# A nanobody on a sigma-70 region 2 domain, one mutation at a time

Our target was the sigma-70 region 2 domain-containing protein of Flavivirga rizhaonensis, an RNA polymerase subunit family member. Sigma factors guide bacterial RNA polymerase to promoters, and region 2 helps recognize and open the DNA there.

Target sequence: MNNKIFSNKELMERVKRSDHKAYKLLYERLWESLYIKAFSMLGDKDLAKDVIQDIWISLWEGRSEIKNDNIEGYLMNAVRFKVYNEFRNLKYQNYLLS

The binder was a nanobody, a single antibody domain that reaches its target mainly through three loops, CDR1, CDR2 and CDR3.

Starting nanobody: QVQLVESGGGSVQAGGSLRLSCVASGDTSDTDAMGWFRQAPGKEREGVAALLVVDGEPYYADSVKGRFTVSLDNAKNTVYLQMNSLKPEDTALYYCAALDVLIRRGRAILKPDYWGQGTQVTVSA

Co-folded model of the target and the binder:
Amino acid sequence: MNNKIFSNKELMERVKRSDHKAYKLLYERLWESLYIKAFSMLGDKDLAKDVIQDIWISLWEGRSEIKNDNIEGYLMNAVRFKVYNEFRNLKYQNYLLS
Amino acid sequence: QVQLVESGGGSVQAGGSLRLSCVASGDTSDTDAMGWFRQAPGKEREGVAALLVVDGEPYYADSVKGRFTVSLDNAKNTVYLQMNSLKPEDTALYYCAALDVLIRRGRAILKPDYWGQGTQVTVSA
């Protein structure tokens, strides 16, 4: 019986070693929650989809340099950074304190 | 859900300093920013300062820039407001808030999701 279930931490360790199957499994587990967060911030389906695509590409490209043991939290913060940086560069004076 | 408890309010003469604290508890994983608001009698509540939790980027109302500093101690789940060079116009009930960041119509909105009970700051001439 081949029923081993890898944790997200274990999957990310395999991703660091360039394991494409682990990357696909991690994506399948996490993409929806990340999309929900991006959409909640942006209110726009296409922008949220673009954020998610960029985050997963960046995860793969920078995989050997990630030191955070909490990959889910790391990716949620990546959503926030992506949204903030896009917004900050274009309209940083539009923050409303109310 | 998040609970917020402010402390550090009090009375001080103009030119003095106070440091407000706000301890957050509960599930803060969805909180994008933490901020301070204030309301003087007969006036609308206004934003004072906020910071993004992810990187600590701060934002201030023009009336407090250079005098107030917002900061976060992640280990204590505590946001601070250091208030220096206080003026009578700073007299208000000060509230801590946990904030969502929304991008709408090319604007960033810091939307309060949870509020503390408030702490009174009184600045006498």
């Amino acid at each position: 019986m081949n029923n081993k279930i890898f944790s997200n931490k274990e999957l990310m360790e395999r991703v660091k070693r360039s394991d494409h199957k682990a990357y696909k499994l991690l994506y399948e587990r996490l993409w929806e929650s990340l999309y929900i967060k991006a959409f909640s911030m942006l209110g726009d389906k296409d922008l949220a989809k673009d954020v998610i695509q960029d985050i997963w590409i960046s995860l793969w490209e920078g995989r050997s340099e990630i030191k955070n043991d909490n990959i889910e939290g790391y990716l949620m913060n990546a959503v926030r950074f992506k949204v903030y940086n896009e917004f900050r560069n274009l309209k940083y004076q539009n923050y409303l304190l109310s | 859900q998040v609970q917020l408890v402010e402390s550090g309010g009090g009375s001080v003469q103009a030119g003095g300093s106070l440091r407000l604290s706000c301890v957050a508890s509960g599930d803060t994983s969805d909180t994008d920013a933490m901020g301070w608001f204030r309301q003087a009698p007969g006036k609308e509540r206004e934003g004072v300062a906020a910071l993004l939790v992810v990187d600590g980027e701060p934002y201030y109302a023009d009336s407090v820039k250079g005098r107030f500093t917002v900061s976060l101690d992640n280990a204590k789940n505590t946001v601070y407001l250091q208030m220096n060079s206080l003026k009578p116009e700073d007299t208000a009930l000060y509230y801590c808030a946990a904030l969502d960041v929304l991008i709408r119509r090319g604007r960033a909105i810091l939307k309060p999701d949870y509020w503390g009970q408030g702490t009174q700051v009184t600045v006498s001439a």

Residues are numbered sequentially along each chain. All structures and outcomes in this talk were computed, not measured in the laboratory.

The site on the target combined two characters. Its helices offered a greasy, partly aromatic surface, including L42, F81, V83, Y84 and F87, with the positive charges of K37, R80 and R88 around it. Near the chain's end, L97 added another nonpolar contact.

In the starting model, the nanobody's D32 in CDR1 paired with the target's K37 and R80, and D55 in CDR2 paired with R88. V54, also in CDR2, covered N77, F81 and Y84. In CDR3, I103 sat against L42, V83 and F87, while R104 held the backbone of S40 and M41. Each step below was compared with the best design so far, which I will call the reference.

## 1. A108L

With A108L on board, the nanobody's engagement with the target was predicted to be greatly enhanced. The mutation entered the reference. A108, in CDR3, had only grazed the target's Y95. L108 rested against F87 and Y95, and its backbone hydrogen-bonded with the backbone of N94 and L96. Nearby, the nanobody's R107 also came to lie against L96. The larger nonpolar side chain probably suited this aromatic surface better than alanine's small one.

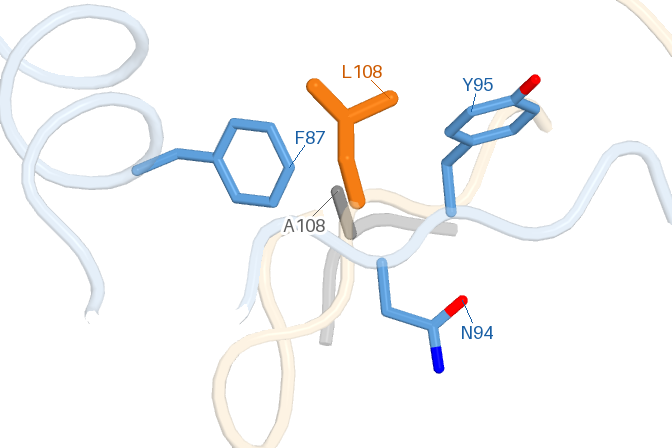
A108L in close-up, with the old side chain in gray, the new one in orange and the target's F87, N94 and Y95 in blue. Only one of the repeated predictions is pictured each time, with dashes for its possible hydrogen bonds; only those that persist from model to model count as bonds in the text.

## 2. D32Q

Assuming the nanobody acquired D32Q, the complex was predicted to be far less stable, so the reference kept D32. That CDR1 aspartate had formed salt bridges with the target's K37 and R80. With Q32, the model could not place the nanobody reliably, so no replacement contacts could be read. Glutamine is polar but uncharged, and the loss of charge pairing is a likely reason.

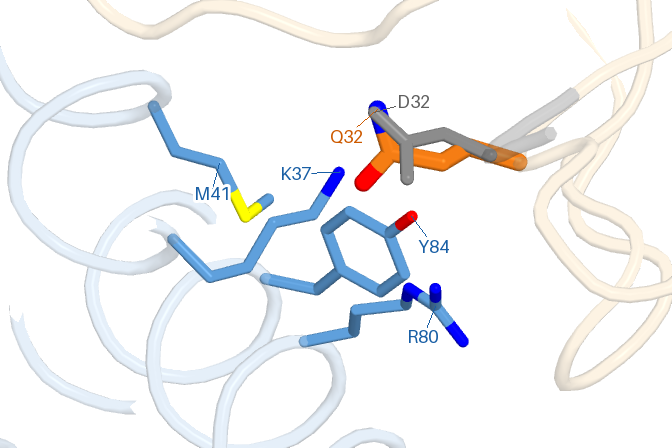
D32Q in close-up, with the target's K37, M41, R80 and Y84.

## 3. R107I and L108V

Consequence of R107I plus L108V: much weaker predicted binding. Neither mutation was kept. In the reference, CDR3 residue R107 lay along the target's N94, Y95 and L96, beside L108 on F87 and Y95. Afterwards the nanobody sat differently: I107 touched Q93 and V108 touched Y92. The nanobody's L110 also lost its contacts with L96 and L97. Valine's smaller side chain may have covered less of the aromatic surface, but the two mutations came together and their shares cannot be separated.

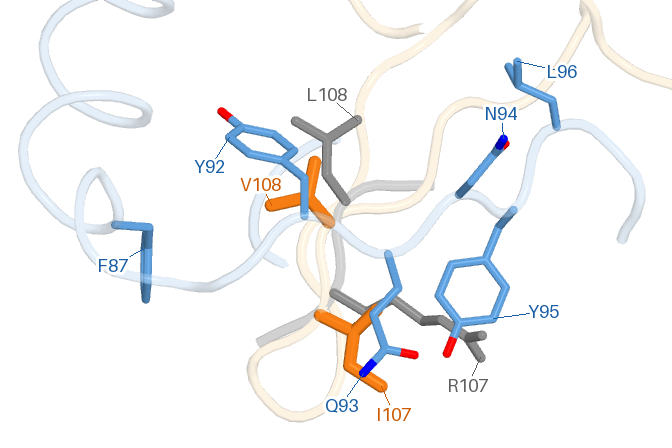
R107I and L108V in close-up, with the target's F87, Y92, Q93, N94, Y95 and L96.

## 4. S29A and D32G

The predicted binding call for S29A with D32G was a loss, and a large one. The reference stayed as it was. Both residues sit in CDR1. S29 had made only slight contact with the target's R80, whereas D32 held its salt bridges to K37 and R80. Again the model gave no dependable placement. Glycine has no side chain to carry a charge, so D32G is the natural suspect, though this step alone could not clear S29A.

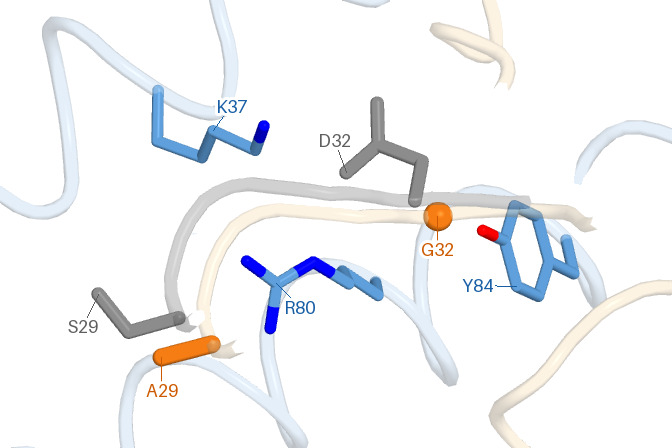
S29A and D32G in close-up, with the target's K37, R80 and Y84.

## 5. V54A

With V54A in place, engagement with the target was predicted to be preserved. The change brought no advantage, so V54 remained in the reference. In CDR2, V54 had covered the target's N77, F81 and Y84; the smaller A54 touched R80 and F81 instead. R107 also let go of Y95 and L96. The contacts do not explain why this thinner interface scored about the same.

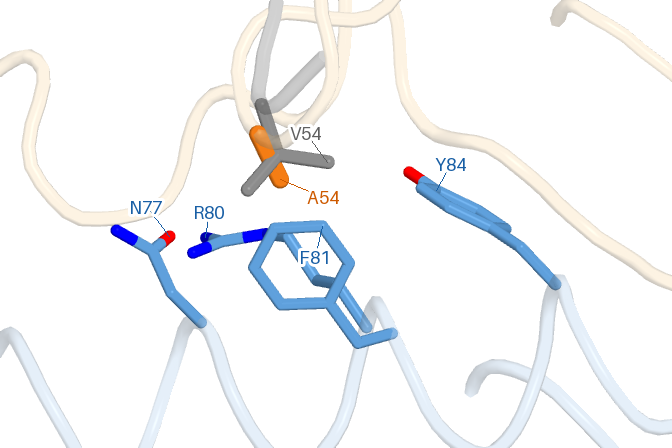
V54A in close-up, with the target's N77, R80, F81 and Y84.

## 6. D30A

Assuming the nanobody acquired D30A, the complex was predicted to be about as stable as before, and the reference was left unchanged. D30, in CDR1, had lain near the target's K37 and R80 without a firm contact, and A30 did the same. Elsewhere, the nanobody's V101 lost its touch on M41. The negative charge at position 30 was probably contributing little, despite its positive neighbors.

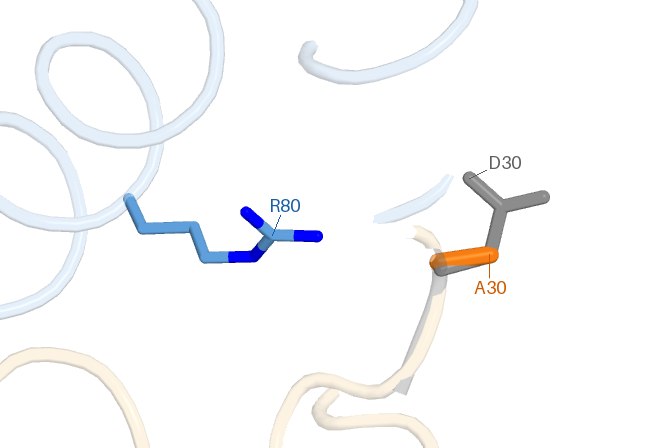
D30A in close-up, with the target's R80.

## 7. R104Y and R107I

Consequence of R104Y plus R107I: much weaker predicted binding. Both arginines stayed in the reference. In CDR3, the side chain of R104 had hydrogen-bonded to the backbone of the target's M41, and R107 had lain against N94, Y95 and L96. With both replaced, no trustworthy placement emerged. Tyrosine's bulky ring may have been a poor substitute for arginine's long, flexible chain, but the pair gives no way to apportion the loss.

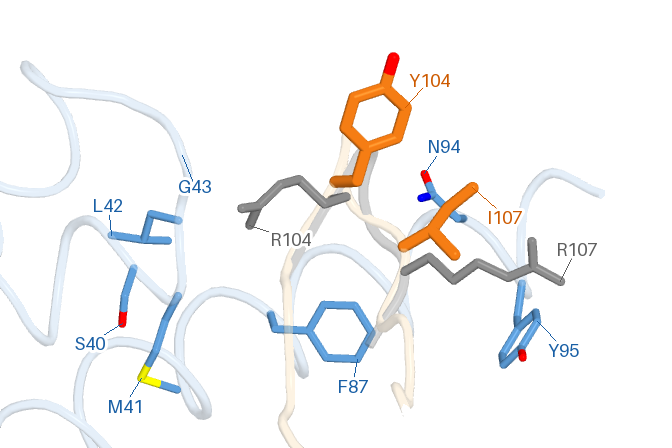
R104Y and R107I in close-up, with the target's S40, M41, L42, G43, F87, N94 and Y95.

## 8. Y59W

The predicted binding call for Y59W was a loss, plain rather than large. Y59 was retained. This CDR2 tyrosine had rested on the target's Y95; W59 found no lasting contact, and the nanobody shifted. The backbone hydrogen bond from Y60 to Y95 disappeared, as did R107's contact with Y95. Tryptophan is also aromatic, so its greater bulk may have been the problem.

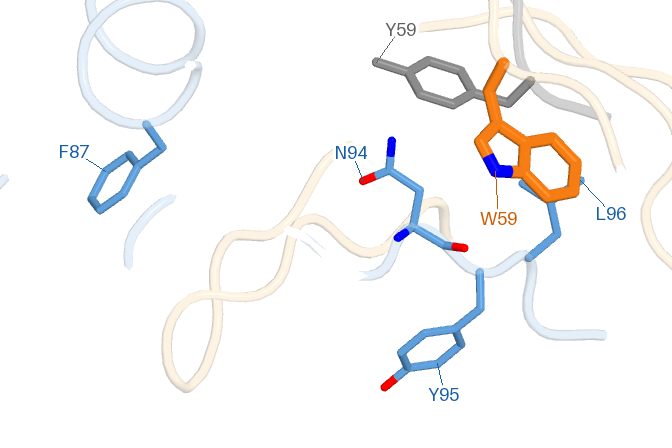
Y59W in close-up, with the target's F87, N94, Y95 and L96.

## 9. S29A and V54I

With S29A and V54I together, engagement with the target was predicted to be enhanced, and both mutations joined the reference. A29 stayed lightly against the target's R80, as S29 had. I54 kept V54's contacts with N77, F81 and Y84, while D55 lost its contact with F81. Isoleucine's extra nonpolar bulk may have helped against the two aromatic residues. Still, V54A had cost nothing, so size is only a tentative explanation, and the pair must share the credit.

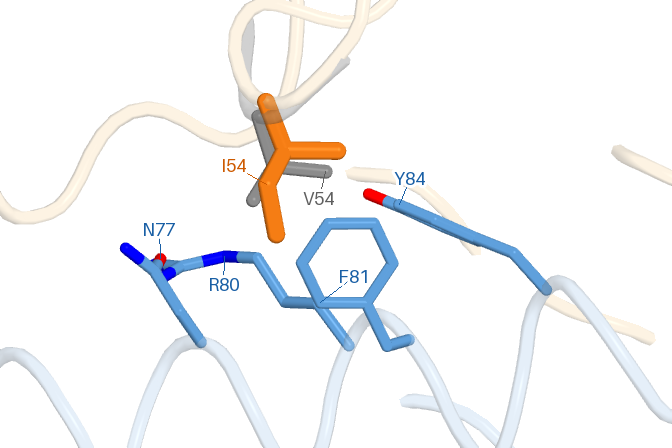
V54I in close-up, with the target's N77, R80, F81 and Y84.

## 10. A50D

Assuming the nanobody acquired A50D, the complex was predicted to be far less stable. A50 stayed in the reference. This small CDR2 residue had lightly touched the target's L97. D50 gained hydrogen bonds to Q93 and Y95, yet the nanobody shifted and D55 lost its salt bridge with R88. A charge introduced beside a nonpolar residue was probably unwelcome, and the new hydrogen bonds did not make up for it.

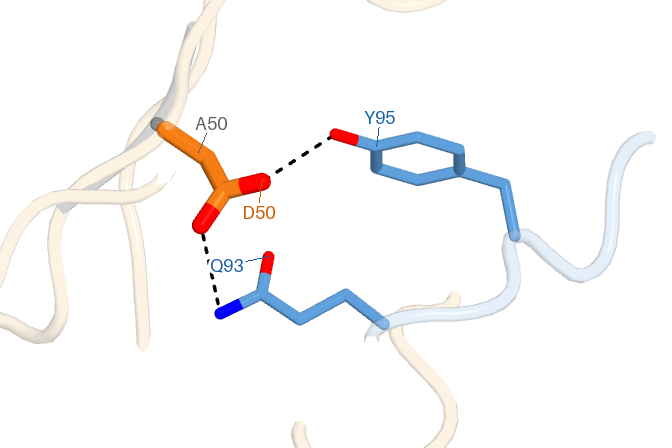
A50D in close-up, with the old nanobody laid onto the new pose and the target's Q93 and Y95 shown.

## 11. G106A

Consequence of G106A: stronger predicted binding, by a plain margin. The mutation was carried forward. G106, in CDR3, had sat close to the target's F87, L90 and N94 with only light contact, and A106 did exactly the same. The recorded contacts therefore do not explain the gain.

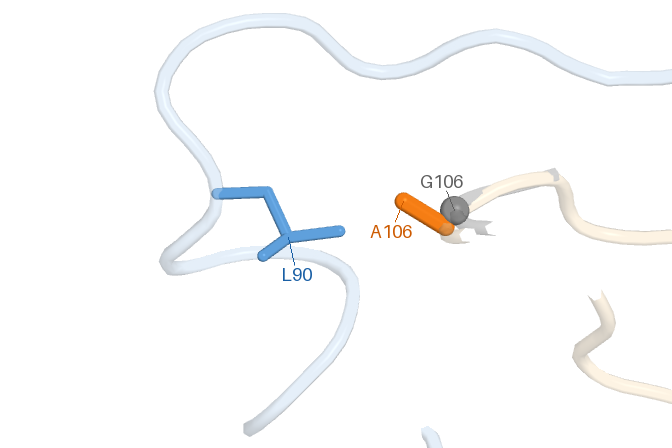
G106A in close-up, with the target's L90.

## 12. E57Y

The predicted binding call for E57Y was a large loss, and E57 stayed. In CDR2, E57 had lain near the target's R88 with little direct contact. Y57 pressed against R88 and hydrogen-bonded to N89, but the nanobody shifted and R107 lost its hold on N94 and Y95. Removing a negative charge near positive R88 may have hurt, even though position 57 itself gained contacts.

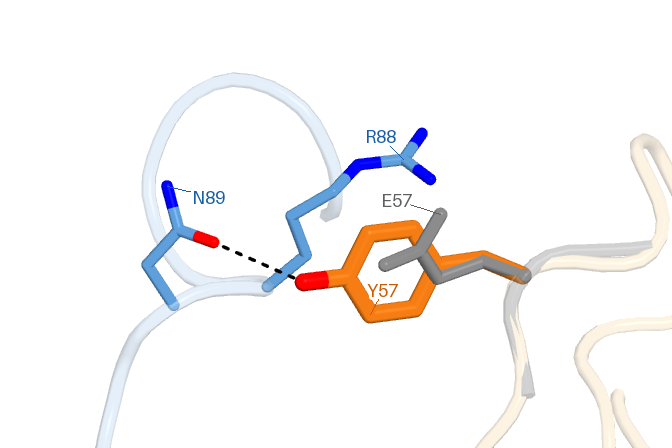
E57Y in close-up, with the old nanobody laid onto the new pose and the target's R88 and N89 shown.

## 13. D32Y

With D32Y, engagement with the target was predicted to be severely impaired. The reference again kept D32 and its salt bridges to the target's K37 and R80. No reliable placement was found for Y32. Like glutamine and glycine, tyrosine brings no negative charge, which probably left those two positive residues without their partner.

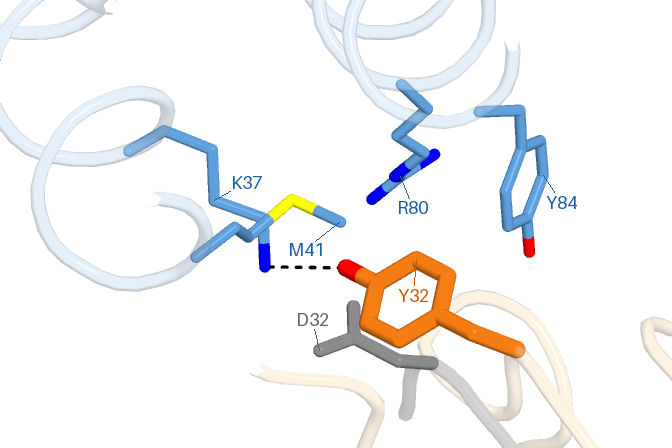
D32Y in close-up, with the target's K37, M41, R80 and Y84.

## 14. I103T and R104P

Assuming the nanobody acquired I103T and R104P, the complex was predicted to be far less stable. Both original residues stayed. In CDR3, I103 had lain against the target's L42, V83 and F87 and shared a backbone-to-backbone hydrogen bond with M41. R104's side chain had bonded to the backbone of S40 and M41. Afterwards the placement was unreliable. Threonine is more polar, and proline's side chain cannot hydrogen-bond, so either change could have contributed.

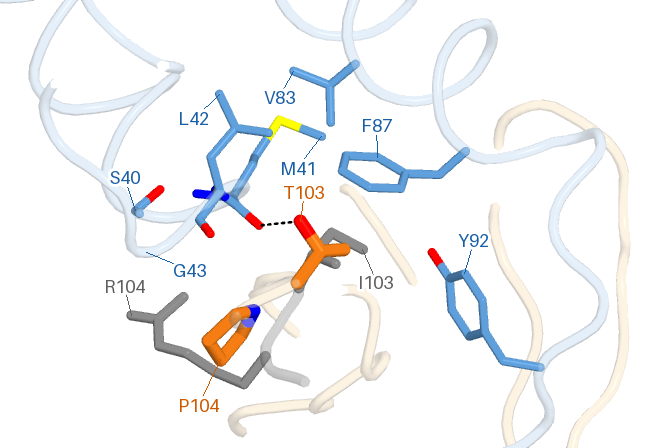
I103T and R104P in close-up, with the target's S40, M41, L42, G43, V83, F87 and Y92.

## 15. D55F and K111Y

Consequence of D55F plus K111Y: much weaker predicted binding. The reference did not change. D55, in CDR2, had paired with the target's R88. F55 instead lay on F81, Y84 and R88, while CDR3 position 111 stayed lightly against S98 throughout. R107 lost Y95 and L96, and I103 lost V83. Phenylalanine cannot replace the salt bridge, a likely factor, although K111Y's share remains unknown.

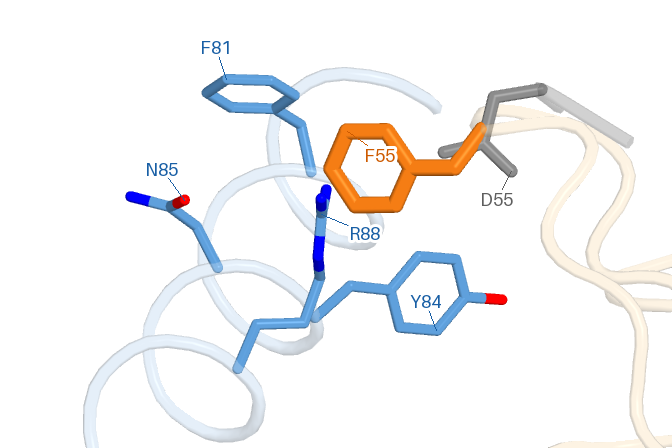
D55F in close-up, with the target's F81, Y84, N85 and R88.

## 16. I103L

The predicted binding call for I103L was a gain, a plain one, and the mutation entered the reference. L103 kept the backbone hydrogen bond with the target's M41 and the contacts with L42, V83 and F87, and added E86. The nanobody's F37 also reached L97. Leucine is as nonpolar as isoleucine but branched differently, and that shape may have suited this surface slightly better.

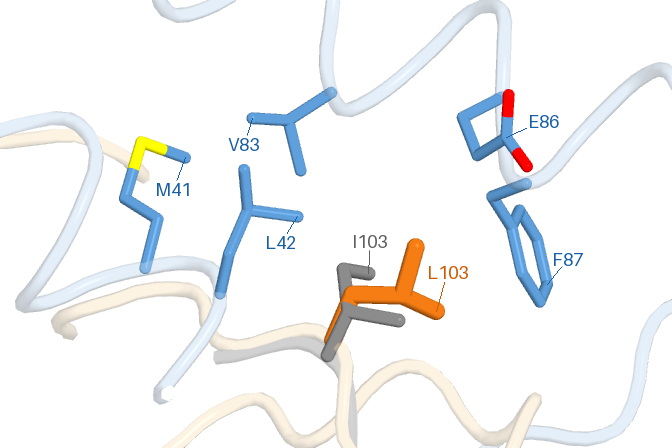
I103L in close-up, with the target's M41, L42, V83, E86 and F87.

## The design we ended with

This last reference was the best design overall, with predicted binding far stronger than at the start. It carried S29A, V54I, I103L, G106A and A108L.

Final nanobody: QVQLVESGGGSVQAGGSLRLSCVASGDTADTDAMGWFRQAPGKEREGVAALLVIDGEPYYADSVKGRFTVSLDNAKNTVYLQMNSLKPEDTALYYCAALDVLLRRARLILKPDYWGQGTQVTVSA

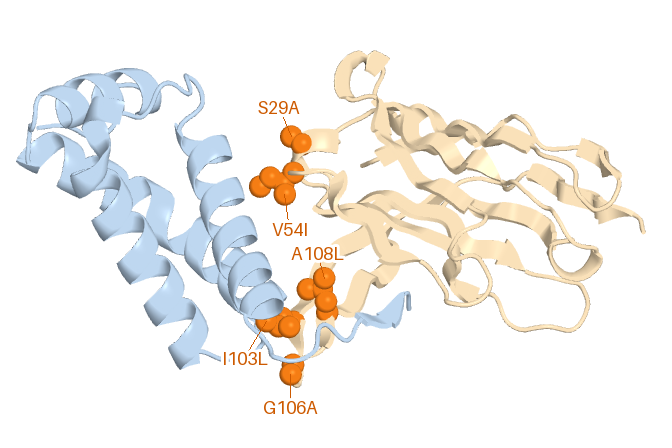
The whole final complex, with the target in pale blue, the nanobody in pale orange and the side chains that differ from the start as orange spheres.

## What this target wants from a binder

The predictions favored negative charge facing the target's positive residues. D32 was the clearest case: glutamine and tyrosine each failed there alone, and glycine failed alongside S29A, which later formed part of a gain. Keeping D55 opposite R88 also looked wise, though its only test came with K111Y. E57 was worth keeping too, but D30 appeared dispensable.

Over the greasy surface, the predictions favored nonpolar side chains of the right size: leucine at 103 and 108, and isoleucine at 54, where alanine was tolerated. Y59 was preferred to tryptophan, and position 50 was better small and uncharged. Alanine at 106 helped for reasons the contacts did not show. R104 and R107 were best left alone, though both were tested only in pairs.

The main things to avoid were losing the charge at 32 and placing one at 50. New local contacts were also a poor guide by themselves: A50D, E57Y and the D55F pair all gained some, yet their predicted binding fell sharply.